# Side-chain swaps in a minibinder against a DUF6979 family protein

The target is a DUF6979 family protein from Alteromonadales.

Target sequence: MRGDMLGISLNDWLEGTIAKVKNNEPWNKAWLNTYKDLGGQSLESGKKSCPKNAARVLYQNGRITGYDENYKAVSFQEVIENDSVNGVYALMAIDELKQNNSIALSSLVKAVHCKFDKQFGSAPNSDQGAIKLTFKLWHLNKIVQQ

Starting minibinder: MSEVLRQIAEWLRAQGGSAEQFPATDPEAQVYARKFILAMPDEKERERMLNELNKFKNNPDYEIDFYLDKEGTITLKLVDENGKVLAKGSLKI

A model of the two together, with the target as the first chain:
């Protein structure tokens, strides 16, 4: 199903996590607990850092629709130094999606890896759940499209 | 010192890239985080970061985050369960 990630509804996963966080549960626990609440079957999948940290960075910086009151301009350098590389992948994915809303996921992954390598000089990582999560959220209209 | 940093860089590349995040309970990440911290020149920072790392080892919701930049600087971040960086150090190869 297009709105699913790791076997559960991505929108429900994101909204359930945010609800728990607003009730003072830490992001990492809220993310896994919501995965379990929604019938997620793989503890390893529910603990994957790539989508978890990407979603957290998007939420904490006001990129999630309905939660954009705290929108905060951040640079890729600031995020990689003080937060998570998966947040950088997510933010770069948003930039690419804004430029080409019709980009296929495989092309988006390549574009983000190229952009990351150009700025930070790293070898591209293998499949990045952060980029896939951001792509899916974008097409669910869950990303602020400024 | 530089040999330890080269070992960490090679390990990171074997994990699939120059920037990786590990559960704090990951045995290899614990080993390399300790090696990194012991290579830091400031005794006070070493003690503080080792204390933080020791608190980490039984909490799988905490993370050890390594980043090797294009100038050869490795940054270690010890991150809590809400994504807050509790300690950070940088060493150049």
């Amino acid at each position: 199903m297009r709105g699913d990630m790791l076997g559960i509804s991505l929108n429900d996963w994101l909204e359930g996590t945010i609800a728990k966080v607003k009730n003072n549960e830490p992001w990492n626990k809220a993310w896994l607990n919501t995965y379990k609440d929604l019938g997620g079957q793989s503890l390893e999948s529910g603990k994957k850092s790539c989508p978890k940290n990407a979603a957290r960075v998007l939420y904490q910086n006001g990129r999630i629709t309905g939660y954009d009151e705290n929108y905060k301009a951040v640079s890729f350098q600031e995020v990689i130094e003080n937060d998570s590389v998966n947040g950088v992948y997510a933010l770069m994915a948003i930039d690419e999606l804004k430029q080409n809303n019709s980009i296929a996921l495989s092309s988006l992954v390549k574009a983000v890896h190229c952009k990351f390598d150009k700025q930070f000089g790293s070898a591209p990582n293998s499949d990045q759940g952060a980029i896939k999560l951001t792509f899916k959220l974008w097409h669910l209209n869950k990303i602020v499209q400024q | 010192m530089s040999e330890v940093l080269r070992q960490i860089a090679e390990w990171l590349r074997a994990q699939g890239g120059s920037a990786e995040q590990f559960p704090a309970t990951d045995p290899e990440a614990q080993v390399y985080a300790r090696k990194f911290i012991l290579a830091m020149p400031d005794e006070k920072e070493r003690e503080r970061m080792l204390n933080e790392l020791n608190k980490f080892k039984n909490n799988p919701d905490y993370e050890i985050d390594f980043y090797l930049d294009k100038e050869g600087t490795i940054t270690l971040k010890l991150v809590d369960e809400n994504g807050k960086v509790l300690a950070k150090g940088s060493l150049k190869i």

Every structure and every effect on binding here is a computed prediction rather than a measurement.

## Round 1: p.Val85Ile

With p.Val85Ile, predicted affinity holds. The binder's Val85 sits in a loop and only grazes target Asn82, whereas isoleucine, a carbon larger, rests against it. The added contact with this polar side chain seems to be worth little, and valine stays.

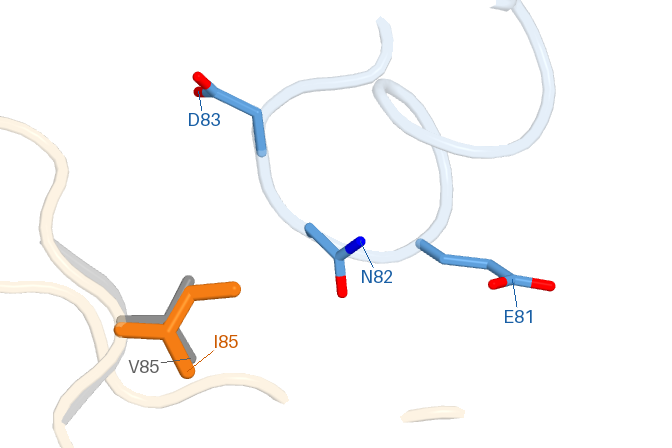
The p.Val85Ile swap beside target Glu81, Asn82 and Asp83, with the old side chain in gray, the new one in orange and target residues in blue. These views use one predicted model apiece and draw its polar contacts as dashes; the text goes by what most predictions agree on, which may be fewer bonds.

## Round 2: p.Glu81Arg

The predicted consequence of p.Glu81Arg is a large loss of binding. In its loop, binder Glu81 lies against target Pro26, hydrogen-bonds through its backbone to target Asn28, and forms a salt bridge with target Lys29. Arginine keeps all of this except the salt bridge. Putting a positive charge near that lysine is a likely source of the penalty, and the swap is dropped.

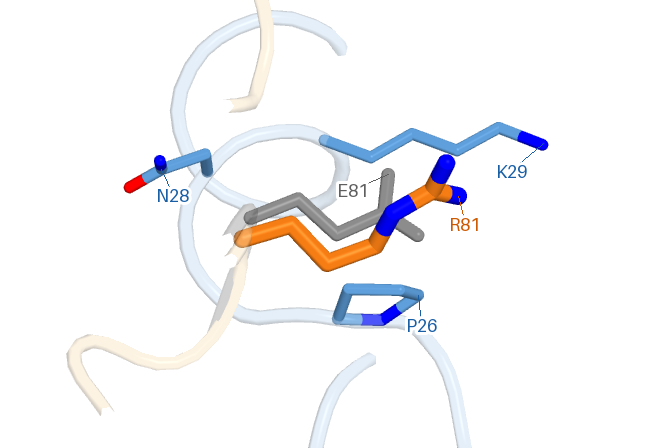
The p.Glu81Arg swap with target Pro26, Asn28 and Lys29.

## Round 3: p.Gly17Pro and p.Tyr67Arg

The binder carrying p.Gly17Pro and p.Tyr67Arg is predicted to grip about as tightly as the best design so far. Proline, in a loop, only skims target Ala123 to Asn125. On strand 2, arginine keeps tyrosine's contact with target Ile80 and adds a hydrogen bond to the backbone of target Phe120, while binder Ala19 comes away from target Val85. The swaps could each be neutral or could cancel out. Neither is kept.

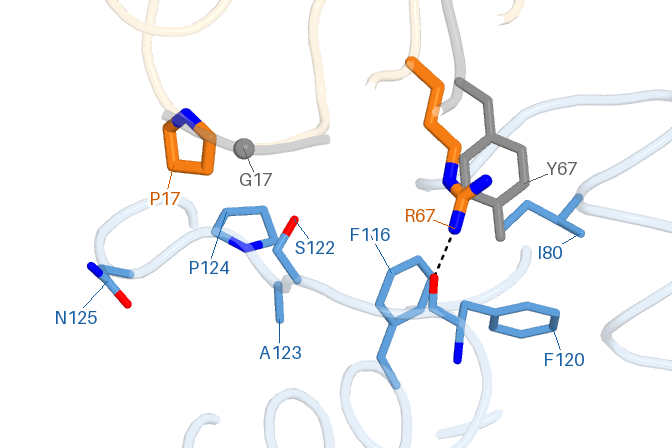
The p.Gly17Pro and p.Tyr67Arg swaps with target Ile80, Phe116, Phe120 and Ser122 to Asn125.

## Round 4: p.Glu81Asp

For the p.Glu81Asp variant, modelled binding is stronger than that of the best design so far. Aspartate keeps the negative charge on a shorter side chain. It still lies against target Pro26, and its backbone now pairs with that of target Trp27 as well as Asn28. The salt bridge to target Lys29 is gone, so losing it can hardly be the whole explanation for arginine's result. A short acid may simply let this loop settle better. Asp81 is carried forward.

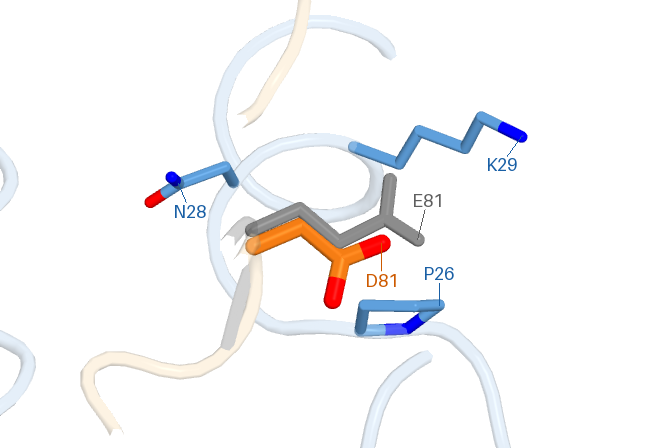
The p.Glu81Asp swap beside target Pro26, Asn28 and Lys29.

## Round 5: p.Glu63Gln

On this prediction, p.Glu63Gln would weaken binding. Binder Glu63, on strand 2, forms a salt bridge with target Lys52 and hydrogen-bonds to target Ser49 and Asn53. Glutamine is similar in shape but uncharged, and makes only glancing contact. Hydrogen bonds from binder Gln21 to target Asn86 and from binder Asp81 to target Trp27 also go, though Asp81 gains one to target Asn28. The amide apparently gives up the acid's interactions without replacing them, so Glu63 stays.

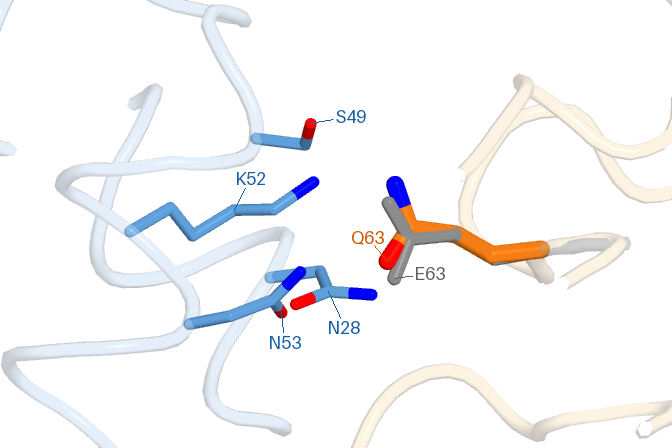
The p.Glu63Gln swap among target Asn28, Ser49, Lys52 and Asn53.

## Round 6: p.Ser18Asp and p.Lys88Ile

As a result of p.Ser18Asp and p.Lys88Ile, computed affinity falls sharply. Binder position 18, in a loop, hardly meets the target in either form. Binder Lys88, on strand 4, hydrogen-bonds to target Asn82 and the backbone of target Glu81, which an isoleucine side chain cannot do. That is the visible loss, but the swaps come together and the new charge at 18 could also contribute. Both are discarded.

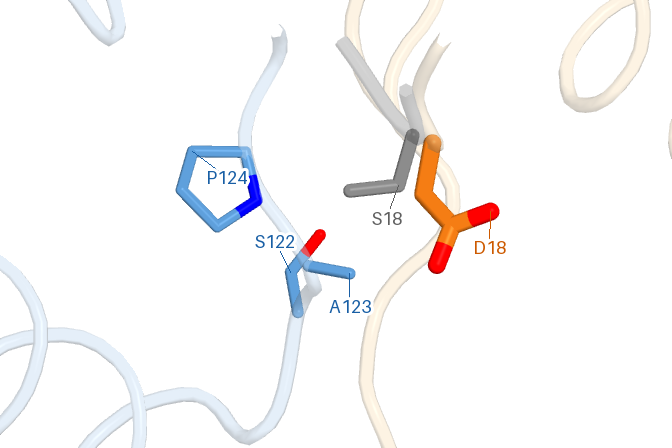
The p.Ser18Asp swap near target Ser122, Ala123 and Pro124.

## Round 7: p.Asp65His

For complex formation, p.Asp65His makes no real predicted difference. On binder strand 2, aspartate only brushes target Asp83 and Ser84, while the histidine ring lies against Ser84. Binder Glu63 also picks up a hydrogen bond to target Asn28, and binder Val85 meets target Asn82. These additions bring no clear benefit, and the swap is not adopted in this round.

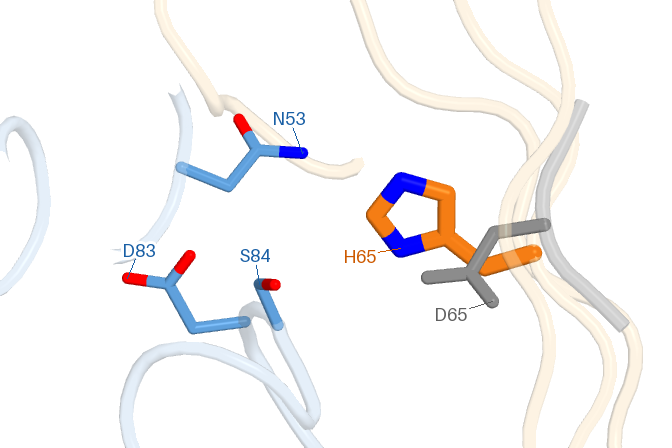
The p.Asp65His swap with target Asn53, Asp83 and Ser84.

## Round 8: p.Asn82Tyr

The p.Asn82Tyr form of the binder is expected to hold the target less tightly. The binder's loop residue Asn82 hydrogen-bonds through its side chain to the backbone of target Trp27. Tyrosine instead reaches the backbone of target Asn24 and lies across Glu25 and Pro26, keeping the main-chain bond to target Gln60. Binder Ser18 and Lys70 gain hydrogen bonds too. A loss despite all this suggests that the Trp27 bond matters more than the added surface. Asparagine stays.

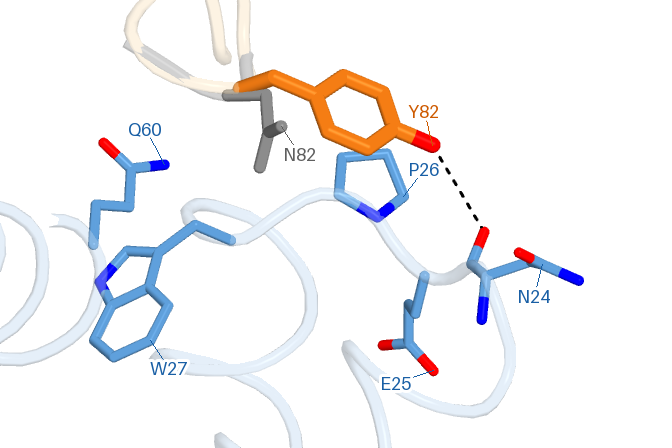
The p.Asn82Tyr swap with target Asn24 to Trp27 and Gln60.

## Round 9: p.Gln21Glu

The variant here is p.Gln21Glu, and its predicted binding is stronger than that of the best design so far. On binder strand 1, glutamate keeps glutamine's hydrogen bonds to target Asn53, Ser84 and Asn86, nestles against target Ser84 and Val85, and bonds to the backbone of that valine. A carboxylate accepts hydrogen bonds on both oxygens, which probably suits this cluster of donors.

Nearby, binder Gly16 and Ser18 gain bonds to the backbone of target Asn125 and Ser122 respectively, while binder Lys88 loses its bond to target Glu81. Glu21 joins Asp81 in the design.

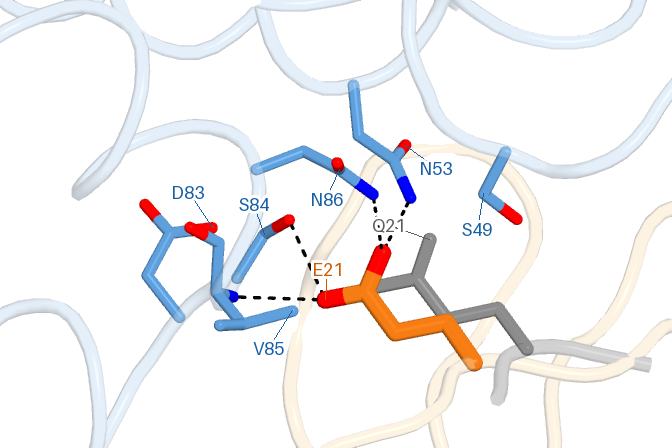
The p.Gln21Glu swap among target Ser49, Asn53 and Asp83 to Asn86.

## Round 10: p.Ala19Ser

As modelled, p.Ala19Ser would leave binding much the same. Either small side chain on binder strand 1 rests on target Val85, and the hydroxyl finds no hydrogen-bond partner on the target. Binder Glu21 loses some packing and Ser18 a backbone bond, while Lys88 recovers its bond to target Glu81. With no net gain, alanine stays.

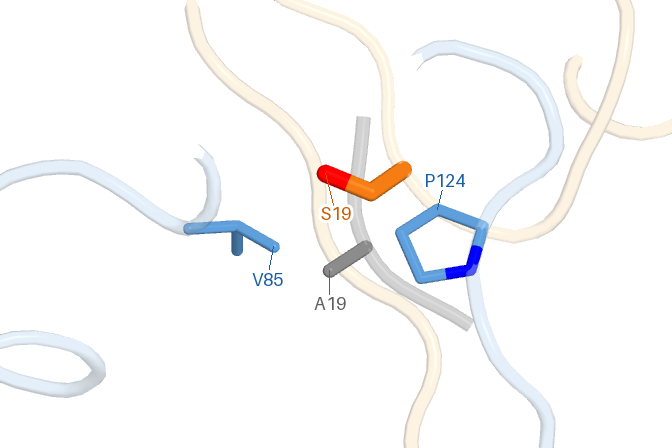
The p.Ala19Ser swap beside target Val85 and Pro124.

## Round 11: p.Glu21Tyr

With p.Glu21Tyr, predicted affinity drops steeply. The ring leans on target Ser49 and Asn86, but glutamate's hydrogen bonds to target Asn53, Ser84, Val85 and Asn86 all disappear. Binder Tyr67 also trades target Phe120 for Val85 and Phe116. Aromatic bulk appears a poor substitute for a compact acceptor at this polar site, and Glu21 is retained.

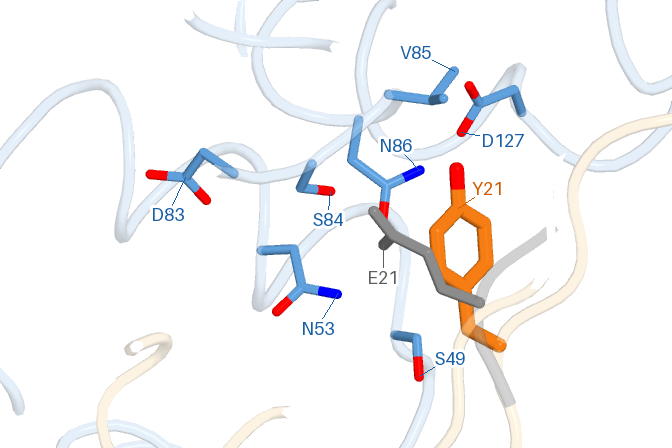
The p.Glu21Tyr swap with target Ser49, Asn53, Asp83 to Asn86 and Asp127.

## Round 12: p.Asn82Ile

The computed consequence of p.Asn82Ile is a large loss of binding. Isoleucine preserves the binder loop's contact with target Pro26 and its main-chain bond to target Gln60, but a hydrocarbon side chain cannot hydrogen-bond to the backbone of target Trp27. Tyrosine loses the same bond, which strengthens the case that it matters. The binder keeps Asn82.

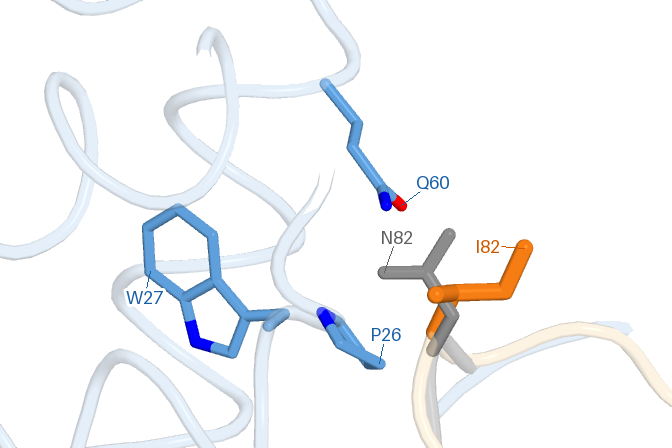
The p.Asn82Ile swap beside target Pro26, Trp27 and Gln60.

## Round 13: p.Asp81Glu

The p.Asp81Glu binder, which restores the starting residue, is predicted to grip less tightly. Both acids touch target Pro26 and pair backbone to backbone with target Asn28, and glutamate does not recover its salt bridge to target Lys29. The contacts do not explain the difference, though the preference agrees with round 4. Aspartate stays.

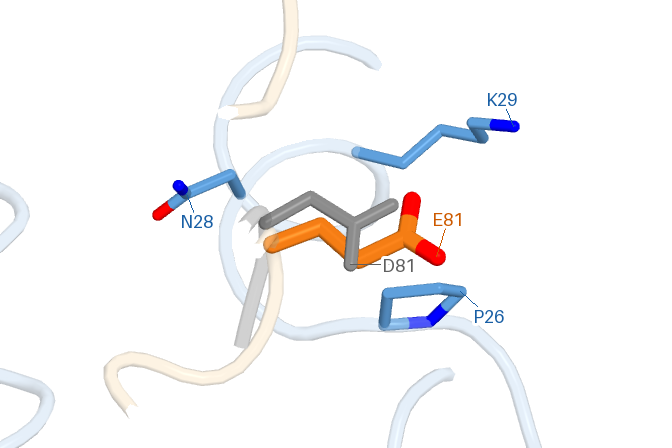
The p.Asp81Glu swap with target Pro26, Asn28 and Lys29.

## Round 14: p.Glu63Phe

For p.Glu63Phe, modelled binding is on par with the best design so far. This strand 2 position gives up its salt bridge to target Lys52 and hydrogen bond to target Asn53, and lays a ring against Ser49 and Lys52 instead. Binder Gly16 loses its bond to target Asn125, and binder Lys70 its packing against target Gly121. The ring's contact plausibly compensates in a way that glutamine cannot. Glu63 remains.

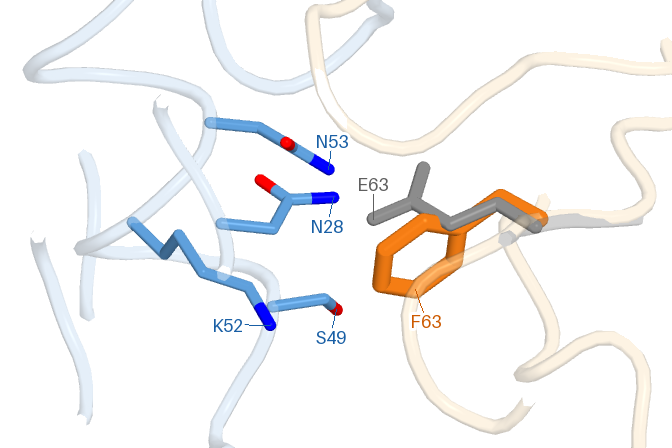
The p.Glu63Phe swap among target Asn28, Ser49, Lys52 and Asn53.

## Round 15: p.Gly83Lys

On this prediction, p.Gly83Lys would make binding far weaker. Binder Gly83 sits in a loop, just within reach of target Arg56 and Asp83. The lysine variant cannot be placed reliably, so there are no new contacts to interpret. The loop may need glycine's backbone freedom, or a long cation may fit badly near target Arg56, but both ideas are conjecture. Glycine stays.

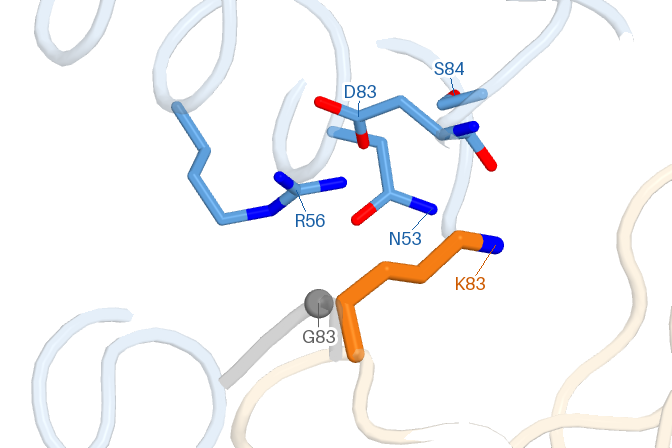
The p.Gly83Lys swap with target Asn53, Arg56, Asp83 and Ser84.

## Round 16: p.Asp65His and p.Tyr67Phe

As a result of p.Asp65His and p.Tyr67Phe, both on binder strand 2, predicted affinity increases. Histidine again lies against target Ser84, where aspartate only grazes target Asp83. Phenylalanine keeps tyrosine's contacts with target Ile80 and Phe120 and adds Phe116. Binder Glu63 gains a hydrogen bond to target Asn28, while binder Ser18 loses its backbone pairing with target Ser122.

Shedding a hydroxyl should suit that hydrophobic patch, and histidine alone is neutral in round 7. That comparison uses an earlier design, however, and phenylalanine is never tried alone, so the gain belongs to the pair. Both are carried forward.

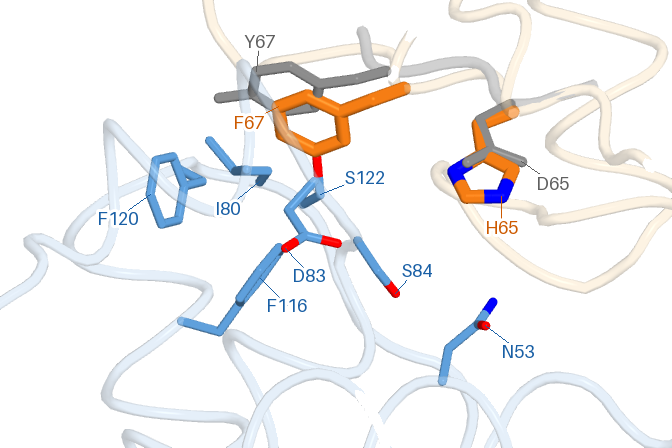
The p.Asp65His and p.Tyr67Phe swaps with target Ile80, Asp83, Ser84, Phe116 and Phe120.

## Round 17: p.Glu21Asn

The expected effect of p.Glu21Asn on complex formation is a loss. Asparagine still hydrogen-bonds to target Ser84 and Asn86, but the bonds to target Ser49, Asn53 and Val85 go, along with the close packing. Binder Lys70 gains a contact with target Gln119. Shorter and neutral, asparagine seems unable to span the site as glutamate does, so Glu21 stays.

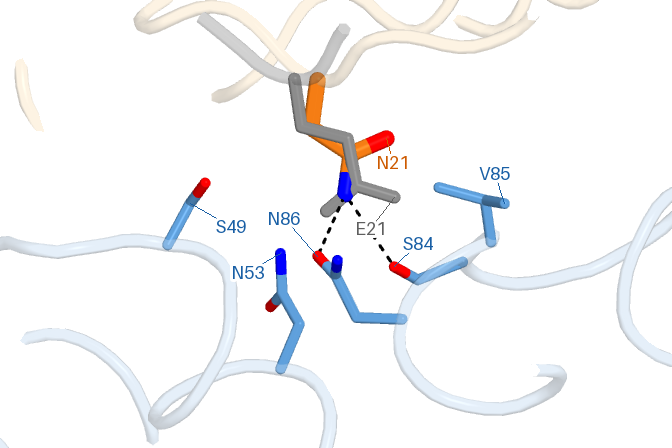
The p.Glu21Asn swap among target Ser49, Asn53 and Ser84 to Asn86.

## The design with p.Gln21Glu, p.Asp65His, p.Tyr67Phe and p.Glu81Asp

The best design overall carries these four swaps. It is predicted to bind far better than the starting minibinder, and its interface is modelled with confidence.

Final sequence: MSEVLRQIAEWLRAQGGSAEEFPATDPEAQVYARKFILAMPDEKERERMLNELNKFKNNPDYEIHFFLDKEGTITLKLVDDNGKVLAKGSLKI

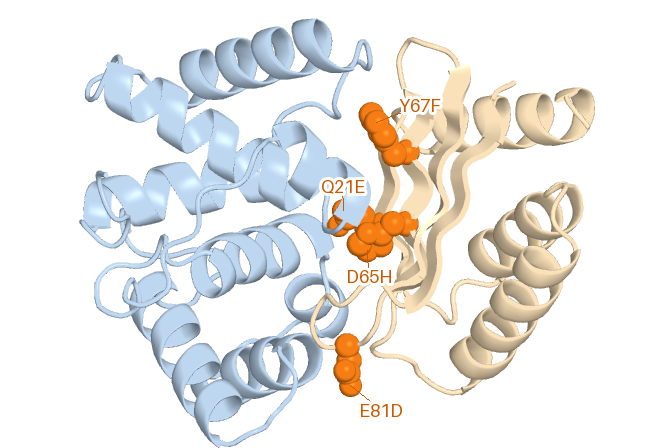
The whole final complex, with the target in pale blue, the binder in pale orange and the side chains that differ from the start as orange spheres.

## What this target wants from a binder

The predictions favor glutamate at binder position 21, where it hydrogen-bonds with target Asn53 and Ser84 to Asn86. Neutral amides do less well there, and tyrosine far less well. Against target Pro26 to Asn28, they favor a binder loop with aspartate at 81 and asparagine at 82, the latter bonding to the backbone of target Trp27, followed by glycine at 83. In this loop they argue against glutamate at 81 and tyrosine at 82, and strongly against arginine at 81, isoleucine at 82 and lysine at 83.

On binder strand 2, the favored pairing is His65 against target Ser84 with Phe67 in the hydrophobic patch of target Ile80, Phe116 and Phe120. Binder position 63 appears to need a real contact with target Lys52, through either an acid or an aromatic ring, and glutamine falls short. Binder Lys88 is prudent to keep, although its replacement is only seen alongside p.Ser18Asp. Binder Lys70 and Lys77 hydrogen-bond to the target's backbone but are untested, while binder positions 19 and 85 tolerate the conservative swaps tried. Extra contact alone does not reliably improve predicted binding, and it is a poor trade for the hydrogen bonds made by binder positions 21 and 82.